The target is an alpha/beta hydrolase from Litoreibacter, annotated as a hydrolase or acyltransferase. The site is a largely hydrophobic surface formed by helices and neighboring loops, with a few charged and polar side chains. The binder is a 63-residue minibinder that meets it with two helices and a C-terminal loop. All structures and outcomes here are computational predictions, and none has been tested experimentally.

Target sequence: MVRSYLLPGFLITALAACSAAVGSQDTAFSEGERGQILDVNGTQVHAVVEGSGPDLILFHGAGGSHRDFTFSMVDKLKDDFRVVVFDRPGHGLTERIDARAGDGESLAEQADLLHSAAEMLNVSNAIVAGQSFGGALALNYTLRHPDDVAGVVAISAVSNPWPGELDAWYRVNGTWLGQNVLIPIISVFATRNRVEGTLEGVFEPDPVPPGYIDHIGVDLATRPTQLRANVQQINRLLGDVKAQVGQYDQIDVPLEIIHGTADSTVPFDVHADPLSTQVKGARLTVLEGTGHMPHHAEEAQVVEAIRRAAKRAGLL

Starting binder sequence: DDDDDDSPEALDKFFLALHEHLKEVFAEYGPLTFAQVVEVVRDFAASQGYDFDRLPLTKGVFR

A model of the two together, with the target as the first chain:
Amino acid sequence: MVRSYLLPGFLITALAACSAAVGSQDTAFSEGERGQILDVNGTQVHAVVEGSGPDLILFHGAGGSHRDFTFSMVDKLKDDFRVVVFDRPGHGLTERIDARAGDGESLAEQADLLHSAAEMLNVSNAIVAGQSFGGALALNYTLRHPDDVAGVVAISAVSNPWPGELDAWYRVNGTWLGQNVLIPIISVFATRNRVEGTLEGVFEPDPVPPGYIDHIGVDLATRPTQLRANVQQINRLLGDVKAQVGQYDQIDVPLEIIHGTADSTVPFDVHADPLSTQVKGARLTVLEGTGHMPHHAEEAQVVEAIRRAAKRAGLL
Amino acid sequence: DDDDDDSPEALDKFFLALHEHLKEVFAEYGPLTFAQVVEVVRDFAASQGYDFDRLPLTKGVFR
Repeated sequence: MVRSYLLPGFLITALAACSAAVGSQDTAFSEGERGQILDVNGTQVHAVVEGSGPDLILFHGAGGSHRDFTFSMVDKLKDDFRVVVFDRPGHGLTERIDARAGDGESLAEQADLLHSAAEMLNVSNAIVAGQSFGGALALNYTLRHPDDVAGVVAISAVSNPWPGELDAWYRVNGTWLGQNVLIPIISVFATRNRVEGTLEGVFEPDPVPPGYIDHIGVDLATRPTQLRANVQQINRLLGDVKAQVGQYDQIDVPLEIIHGTADSTVPFDVHADPLSTQVKGARLTVLEGTGHMPHHAEEAQVVEAIRRAAKRAGLL
Repeated sequence: DDDDDDSPEALDKFFLALHEHLKEVFAEYGPLTFAQVVEVVRDFAASQGYDFDRLPLTKGVFR
């Protein structure tokens, strides 16, 4: 009887075969894509830069990309702002900071990379807005680079430690076995219908906008690199939020908080409600009955929250 | 009875059990091809009352 542990060569060999099979699906999506690539000390960062006026940075949520904002909202903002949309490390067309580290990029590491990219674009005195995970990043960016931020917009933002555990899907896929066996399988079998079903759940009770799934692109959203990066970054997020939450009283610029009461992904009572009392300049917009995706479901109100942040900062 | 198998708790239990099952399979059988691993996952899902083709790909939950 062969007595084997998870570390023996058999497991490594099987996982190498799975990784190699999925590696051929990690295609380059840069041809014809909107935006530009910036070389930030050897790390490629993708940014979409459109419009004119005060600088506005947009950070997308977990599993997303710049396409979440280029779907509609950039076009609503580019007459008032020079809009800068980054792909976060490992998402869209931006590289992982350290692809071999395997423990996920921290909020601080992402903020410093994207701040360096913003400096290369001559971004200064910006409004910084983020959705979900990107909201946690917007807060971290502001705390780390306060002289470059004029105001903050937290859209369905992760902001405060939460009491629950991550779903087993994230915990299992964060293990070595998950990263090297399950993620490759998920990527190969990621059909449009399965992604659509996932997005319907994320948007509930709001509908997924017509054309949204085709715009964000199933192939981009389910690339092995993006799935691995997202899982690893989510698995460390609670620790990163715990490390930053005590500093929110240092935010001295306007903060617009906009959040749906039906958000089951990032509960209002855990995040938006306490955030509104932790920042002196916080203003809370409550979207009764709206889910996790208000930047689509209530786009006009999110655009207005961004404009309010800029007006309060003296930029509009 | 058609919604009980989709509960968050049931899906969590399934994914944890899948993880343990794959550890046991690799310890027992040694190197497997990608196609063989896919069939292991498919067979295990069926044994637990799940259709592999209907399993969620990502939860998208930040809880």

In the starting design, helix 1 of the binder lies along target residues A168, V172 and L177, helix 2 covers I185 and F189, and the C-terminal loop runs past W169 and R194. Each variant carries mutations in the binder and is compared with the template, the best design up to that point.

P56->I, in the C-terminal loop, ranks higher than the starting design. The proline only grazes target W169, whereas the isoleucine rests against target I186 and R194. Binder L55 gains a backbone hydrogen bond to W169, while binder F52 and D53 lose theirs to R194. The branched side chain probably helps by covering more nonpolar surface, which can include the stem of an arginine. This variant becomes the template.

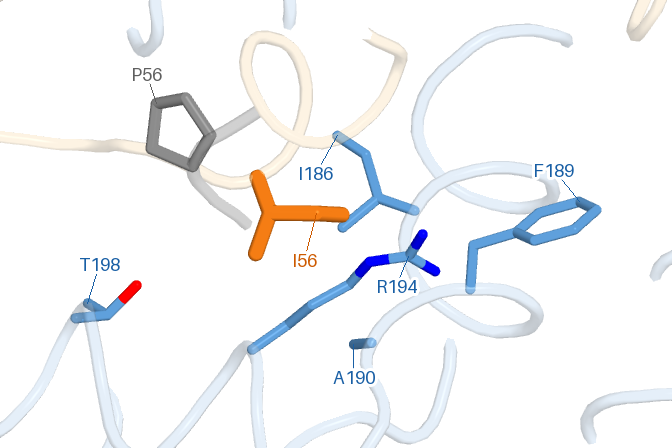
P56->I with the old side chain in gray, the new one in orange, and target I186, F189, A190, R194 and T198 in blue. Here and below, any dashes link polar atoms that lie close in one sampled model; only those that persist from model to model count as bonds in the text.

Combining F26->Y in helix 1 with V37->A in helix 2 has a large positive predicted effect. The tyrosine keeps the phenylalanine's contacts with target L177 and V181 and exchanges target L11 for W176. A ring with a polar tip may suit this spot beside a tryptophan. Binder position 37 makes only marginal contact with target V181 and I185 before and after. The contacts point toward the tyrosine, but neither mutation is tested alone, and both enter the template.

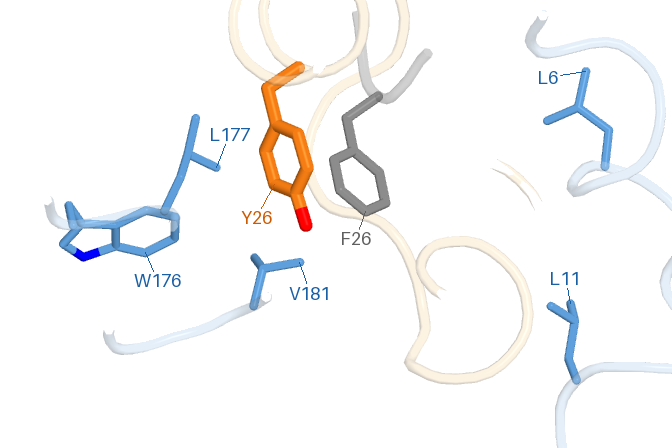
F26->Y with target L6, L11, W176, L177 and V181.

The variant with K23->E in helix 1 and I56->P in the C-terminal loop ranks higher. Glutamate lies against target L177 as lysine did, and the restored proline gives up the isoleucine's packing on target I186, F189, A190 and R194. The binder shifts, and its F52, D53 and L55 form backbone hydrogen bonds to R194, although the D53 salt bridge is lost. These bonds may compensate for the packing. Because isoleucine outranks proline in the starting design, the result does not establish proline as the better residue. Both mutations are carried forward.

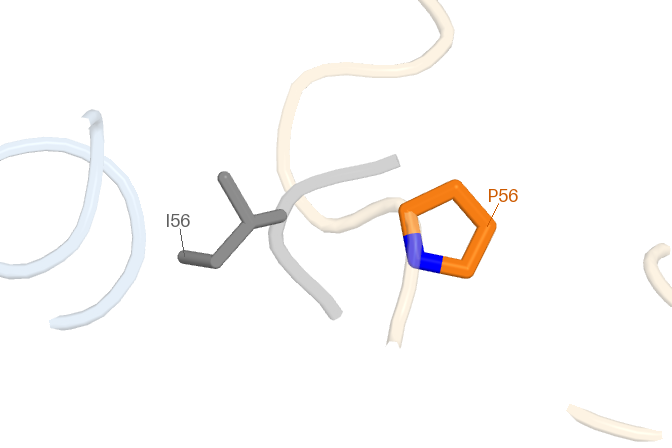
I56->P, with the old binder superimposed on the new pose.

With D12->H in helix 1 and V38->L in helix 2, the design ranks far lower. Histidine keeps the packing and hydrogen bond to target A168 and removes a negative charge close to target D167, which would ordinarily be favorable. Leucine meets target I185 and F189 just as valine does. However, the binder moves, its F52 leaves F189, and its L57 loses a backbone hydrogen bond to target W169. The longer leucine may crowd this patch, though either mutation could be responsible. Neither is kept.

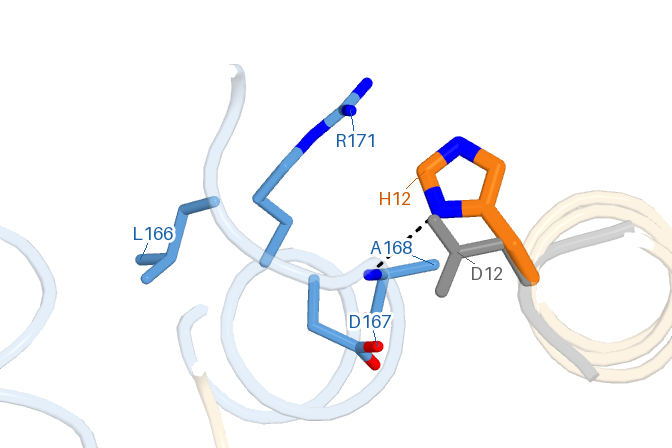
D12->H beside target L166, D167, A168 and R171.

For F34->V in helix 2, the predicted effect is strongly negative. The phenylalanine ring spans a hydrophobic patch made of target P184, I185, V188 and F189. Valine loses this packing and touches target L15 instead, while binder A35 picks up target L11. The small side chain appears unable to reach across the patch, and the template keeps F34.

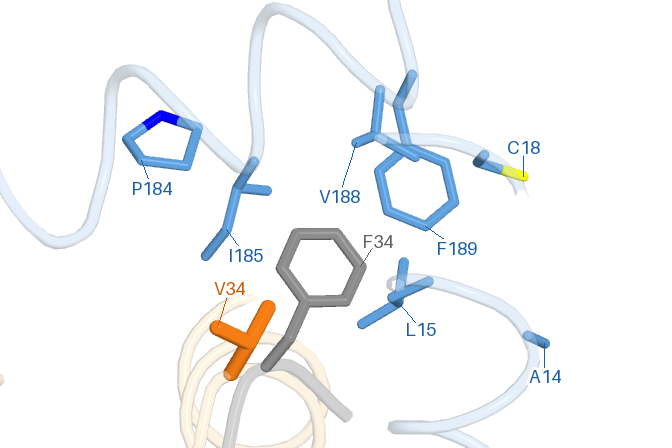
F34->V with target residues including L15, P184, I185, V188 and F189.

E23->F, in helix 1, ranks far lower and is dropped. Both side chains lie against target L177, so the local contacts do not explain the result. The pose changes, and binder F52 loses target F189 while binder T58 loses target A190 and its hydrogen bond to the R194 backbone. The cost may therefore arise in the C-terminal loop, even though phenylalanine looks like a natural partner for leucine.

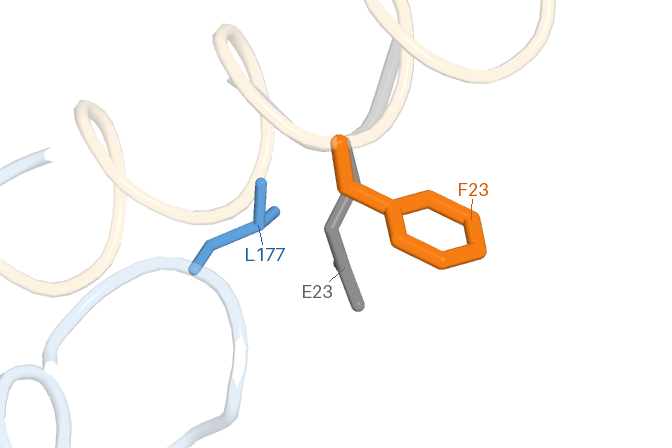
E23->F next to target L177.

L32->V, in the loop between the helices, leaves the ranking about the same. Leucine only brushes target L15, and valine has no consistent partner on the target. Shortening such a peripheral side chain probably removes little of value. The template is unchanged.

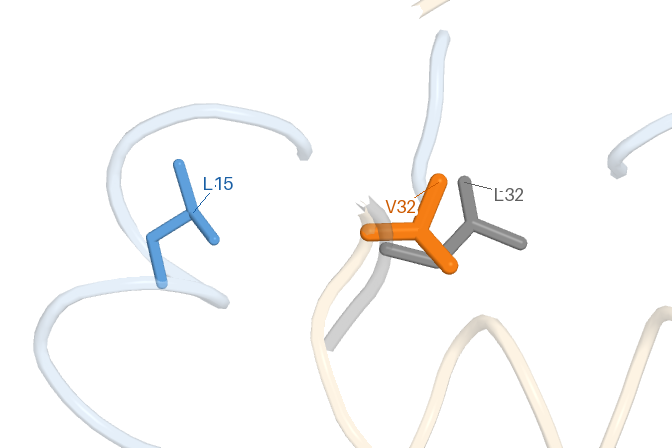
L32->V and target L15.

Pairing F34->Y in helix 2 with R54->Q in the C-terminal loop ranks far lower. Tyrosine retains target P184 and I185 but loses V188 and F189, and the binder shifts, taking its F52 off F189 as well. Position 54 stays at the fringe of target R194 with either residue. A hydroxyl group that is costly to bury in a nonpolar patch is the likelier cause, although the mutations are not separated. Both are discarded.

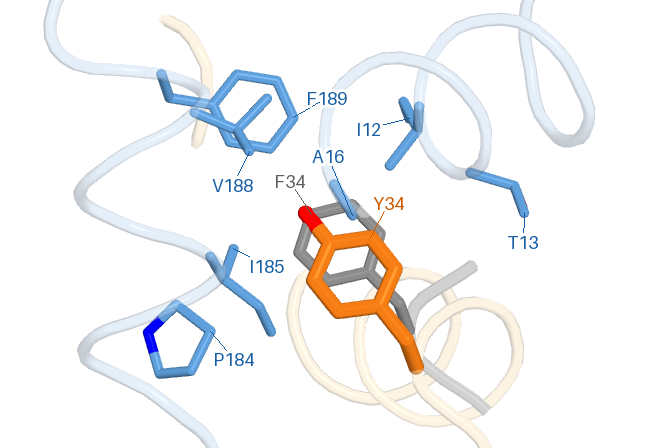
F34->Y with target residues including P184, I185, V188 and F189.

The predicted effect of G60->Y, in the C-terminal loop, is roughly neutral. The backbone hydrogen bond to target Y170 survives, and the new ring settles against target D167, W169 and Y170. At the same time, neighboring binder K59 loses its salt bridge to D167 and its contact with W169. The gains and losses seem to cancel, and glycine stays in the template.

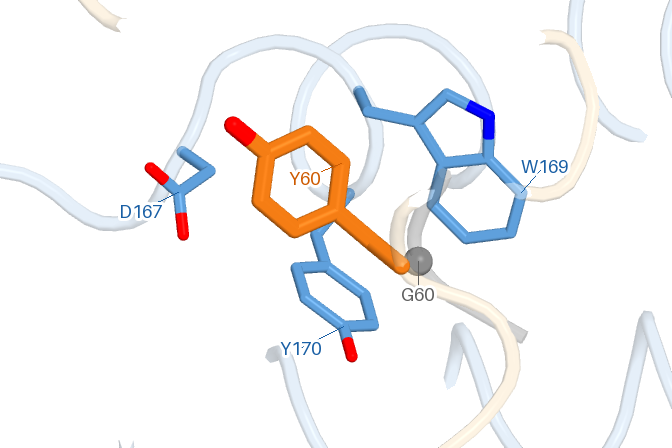
G60->Y with target D167, W169 and Y170.

Together, F52->A and R54->M in the C-terminal loop have a large negative predicted effect. F52 packs against target F189 and forms a backbone hydrogen bond to target R194, whereas alanine makes no lasting contact. Methionine lies more closely against R194 than arginine does, but the binder repositions, and its L57 and T58 lose hydrogen bonds to target W169 and R194, respectively. Removal of the ring plausibly unseats the loop, though the methionine may contribute. The template takes neither mutation.

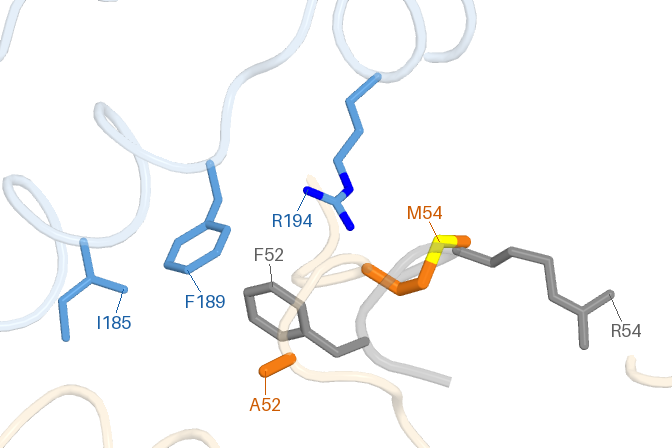
F52->A and R54->M with target I185, F189 and R194.

L22->M, in helix 1, ranks about level with the template. Leucine's packing against target L182 gives way to glancing contacts with target L177 and V181. Methionine is similarly sized and also nonpolar, and the result suggests that this particular contact with L182 is dispensable. L22 is retained.

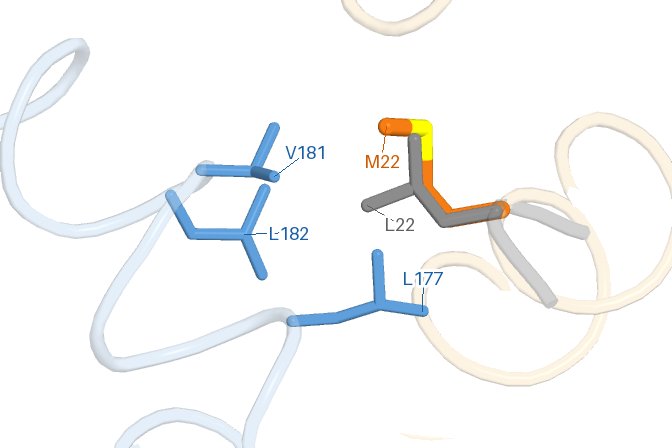
L22->M near target L177, V181 and L182.

L57->S, in the C-terminal loop, ranks far lower and is not adopted. Leucine leans on target R194 while its backbone forms a hydrogen bond to target W169. Serine does neither and only skims target G197 and T198. In the altered pose, binder T58 loses target A190 and hydrogen bonds to R194 and T198, and a new salt bridge from binder K59 to target E204 does not make up the difference. The leucine side chain probably holds this stretch in position for its polar contacts.

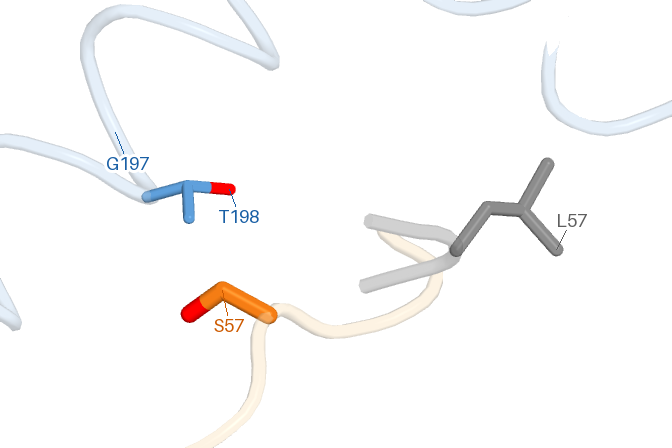
L57->S with target G197 and T198, the old binder superimposed on the new pose.

The predicted effect of L57->D with V61->N, both in the C-terminal loop, is strongly negative. Aspartate loses the leucine's contacts and forms no steady salt bridge with target R194, despite its opposite charge. V61 packs against target W169 and L227 and forms a backbone hydrogen bond to N230, whereas asparagine moves to target Y170 and the backbone of T265. The pose shifts, and binder T58 again leaves target A190. Each mutation replaces a nonpolar side chain with a polar one, so both may contribute, and neither is kept.

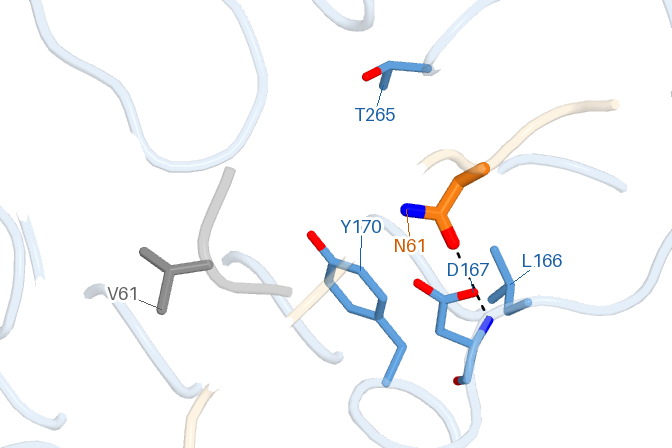
V61->N with target L166, D167, Y170 and T265, the old binder superimposed on the new pose.

On its own, V61->Q ranks lower. Glutamine gives up the valine's contacts with target W169, L227 and N230 for loose ones with residues such as D167, S264 and T265. As the binder shifts, its F62 gains target V158 and W162, but its T58 loses hydrogen bonds to target R194 and T198. This suggests that a compact nonpolar residue at position 61 helps seat the loop. Valine remains in the template.

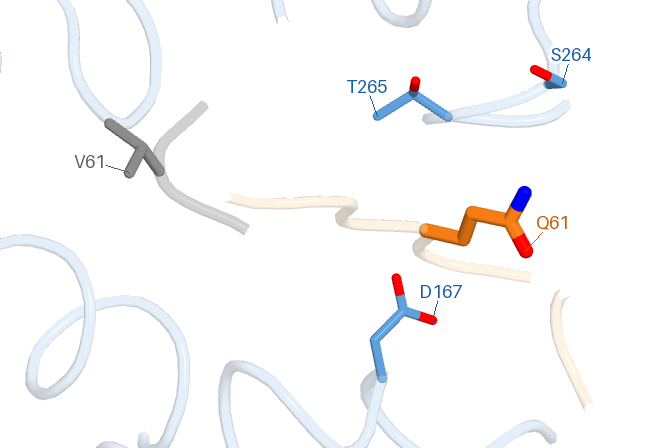
V61->Q with target D167, S264 and T265, the old binder superimposed on the new pose.

A variant carrying F34->I and A35->R, both in helix 2, ranks far lower and is set aside. Isoleucine scarcely reaches target P184 and I185 and loses V188 and F189, while position 35 has no stable target contact as either residue. The binder moves, and its F52 comes off F189. A contribution from the arginine cannot be excluded, but the result agrees with F34->V in suggesting that this patch needs the reach and flat shape of the ring as well as its hydrophobicity.

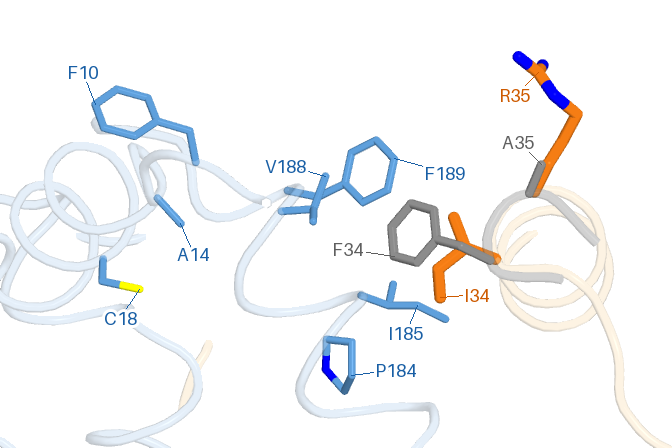
F34->I and A35->R with target residues including P184, I185, V188 and F189.

The best design overall is the template produced by K23->E with I56->P. It differs from the start by K23->E, F26->Y and V37->A, ranks far higher than the start, and has a confidently predicted interface.

Final binder sequence: DDDDDDSPEALDKFFLALHEHLEEVYAEYGPLTFAQAVEVVRDFAASQGYDFDRLPLTKGVFR

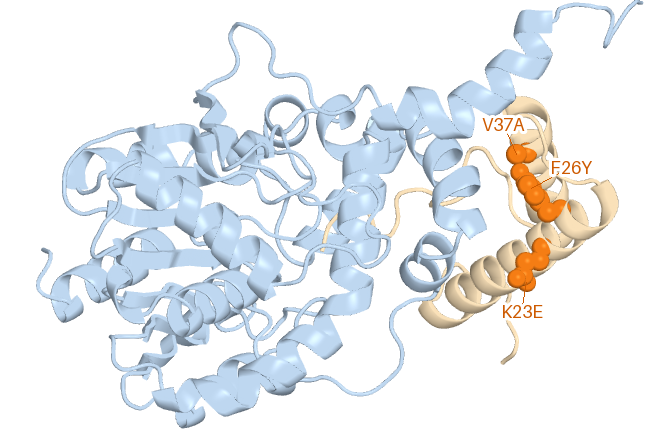
The final complex, with the target in pale blue, the binder in pale orange and the side chains that differ from the start as orange spheres.

For this target, the predictions favor a binder that covers the hydrophobic helical surface with well-fitted side chains and holds its C-terminal loop in place for hydrogen bonding. On helix 2 they favor phenylalanine at position 34, across target P184, I185, V188 and F189, with binder V38 and the loop's F52 also on F189. On helix 1 they favor Y26 against target W176, L177 and V181, and E23 beside L177, although each arrives with a second mutation. In the loop they favor aliphatic residues at 57 and 61, against target R194 and against W169 and L227, respectively. These flank binder T58, whose hydrogen bond to the R194 backbone or packing on target A190 is lost in most of the lower-ranked variants.

Binder positions 22, 32 and 60 each tolerate the one substitution tried, without clear benefit. The predictions disfavor smaller or hydroxyl-bearing replacements for F34, phenylalanine at 23, and polar residues at 57 or 61. Tyrosine at 34, leucine at 38 and alanine at 52 appear only in double mutants, so the case against each is less certain. Above all, the predictions disfavor new contacts that come at the cost of displacing the loop from target F189, R194 and T198.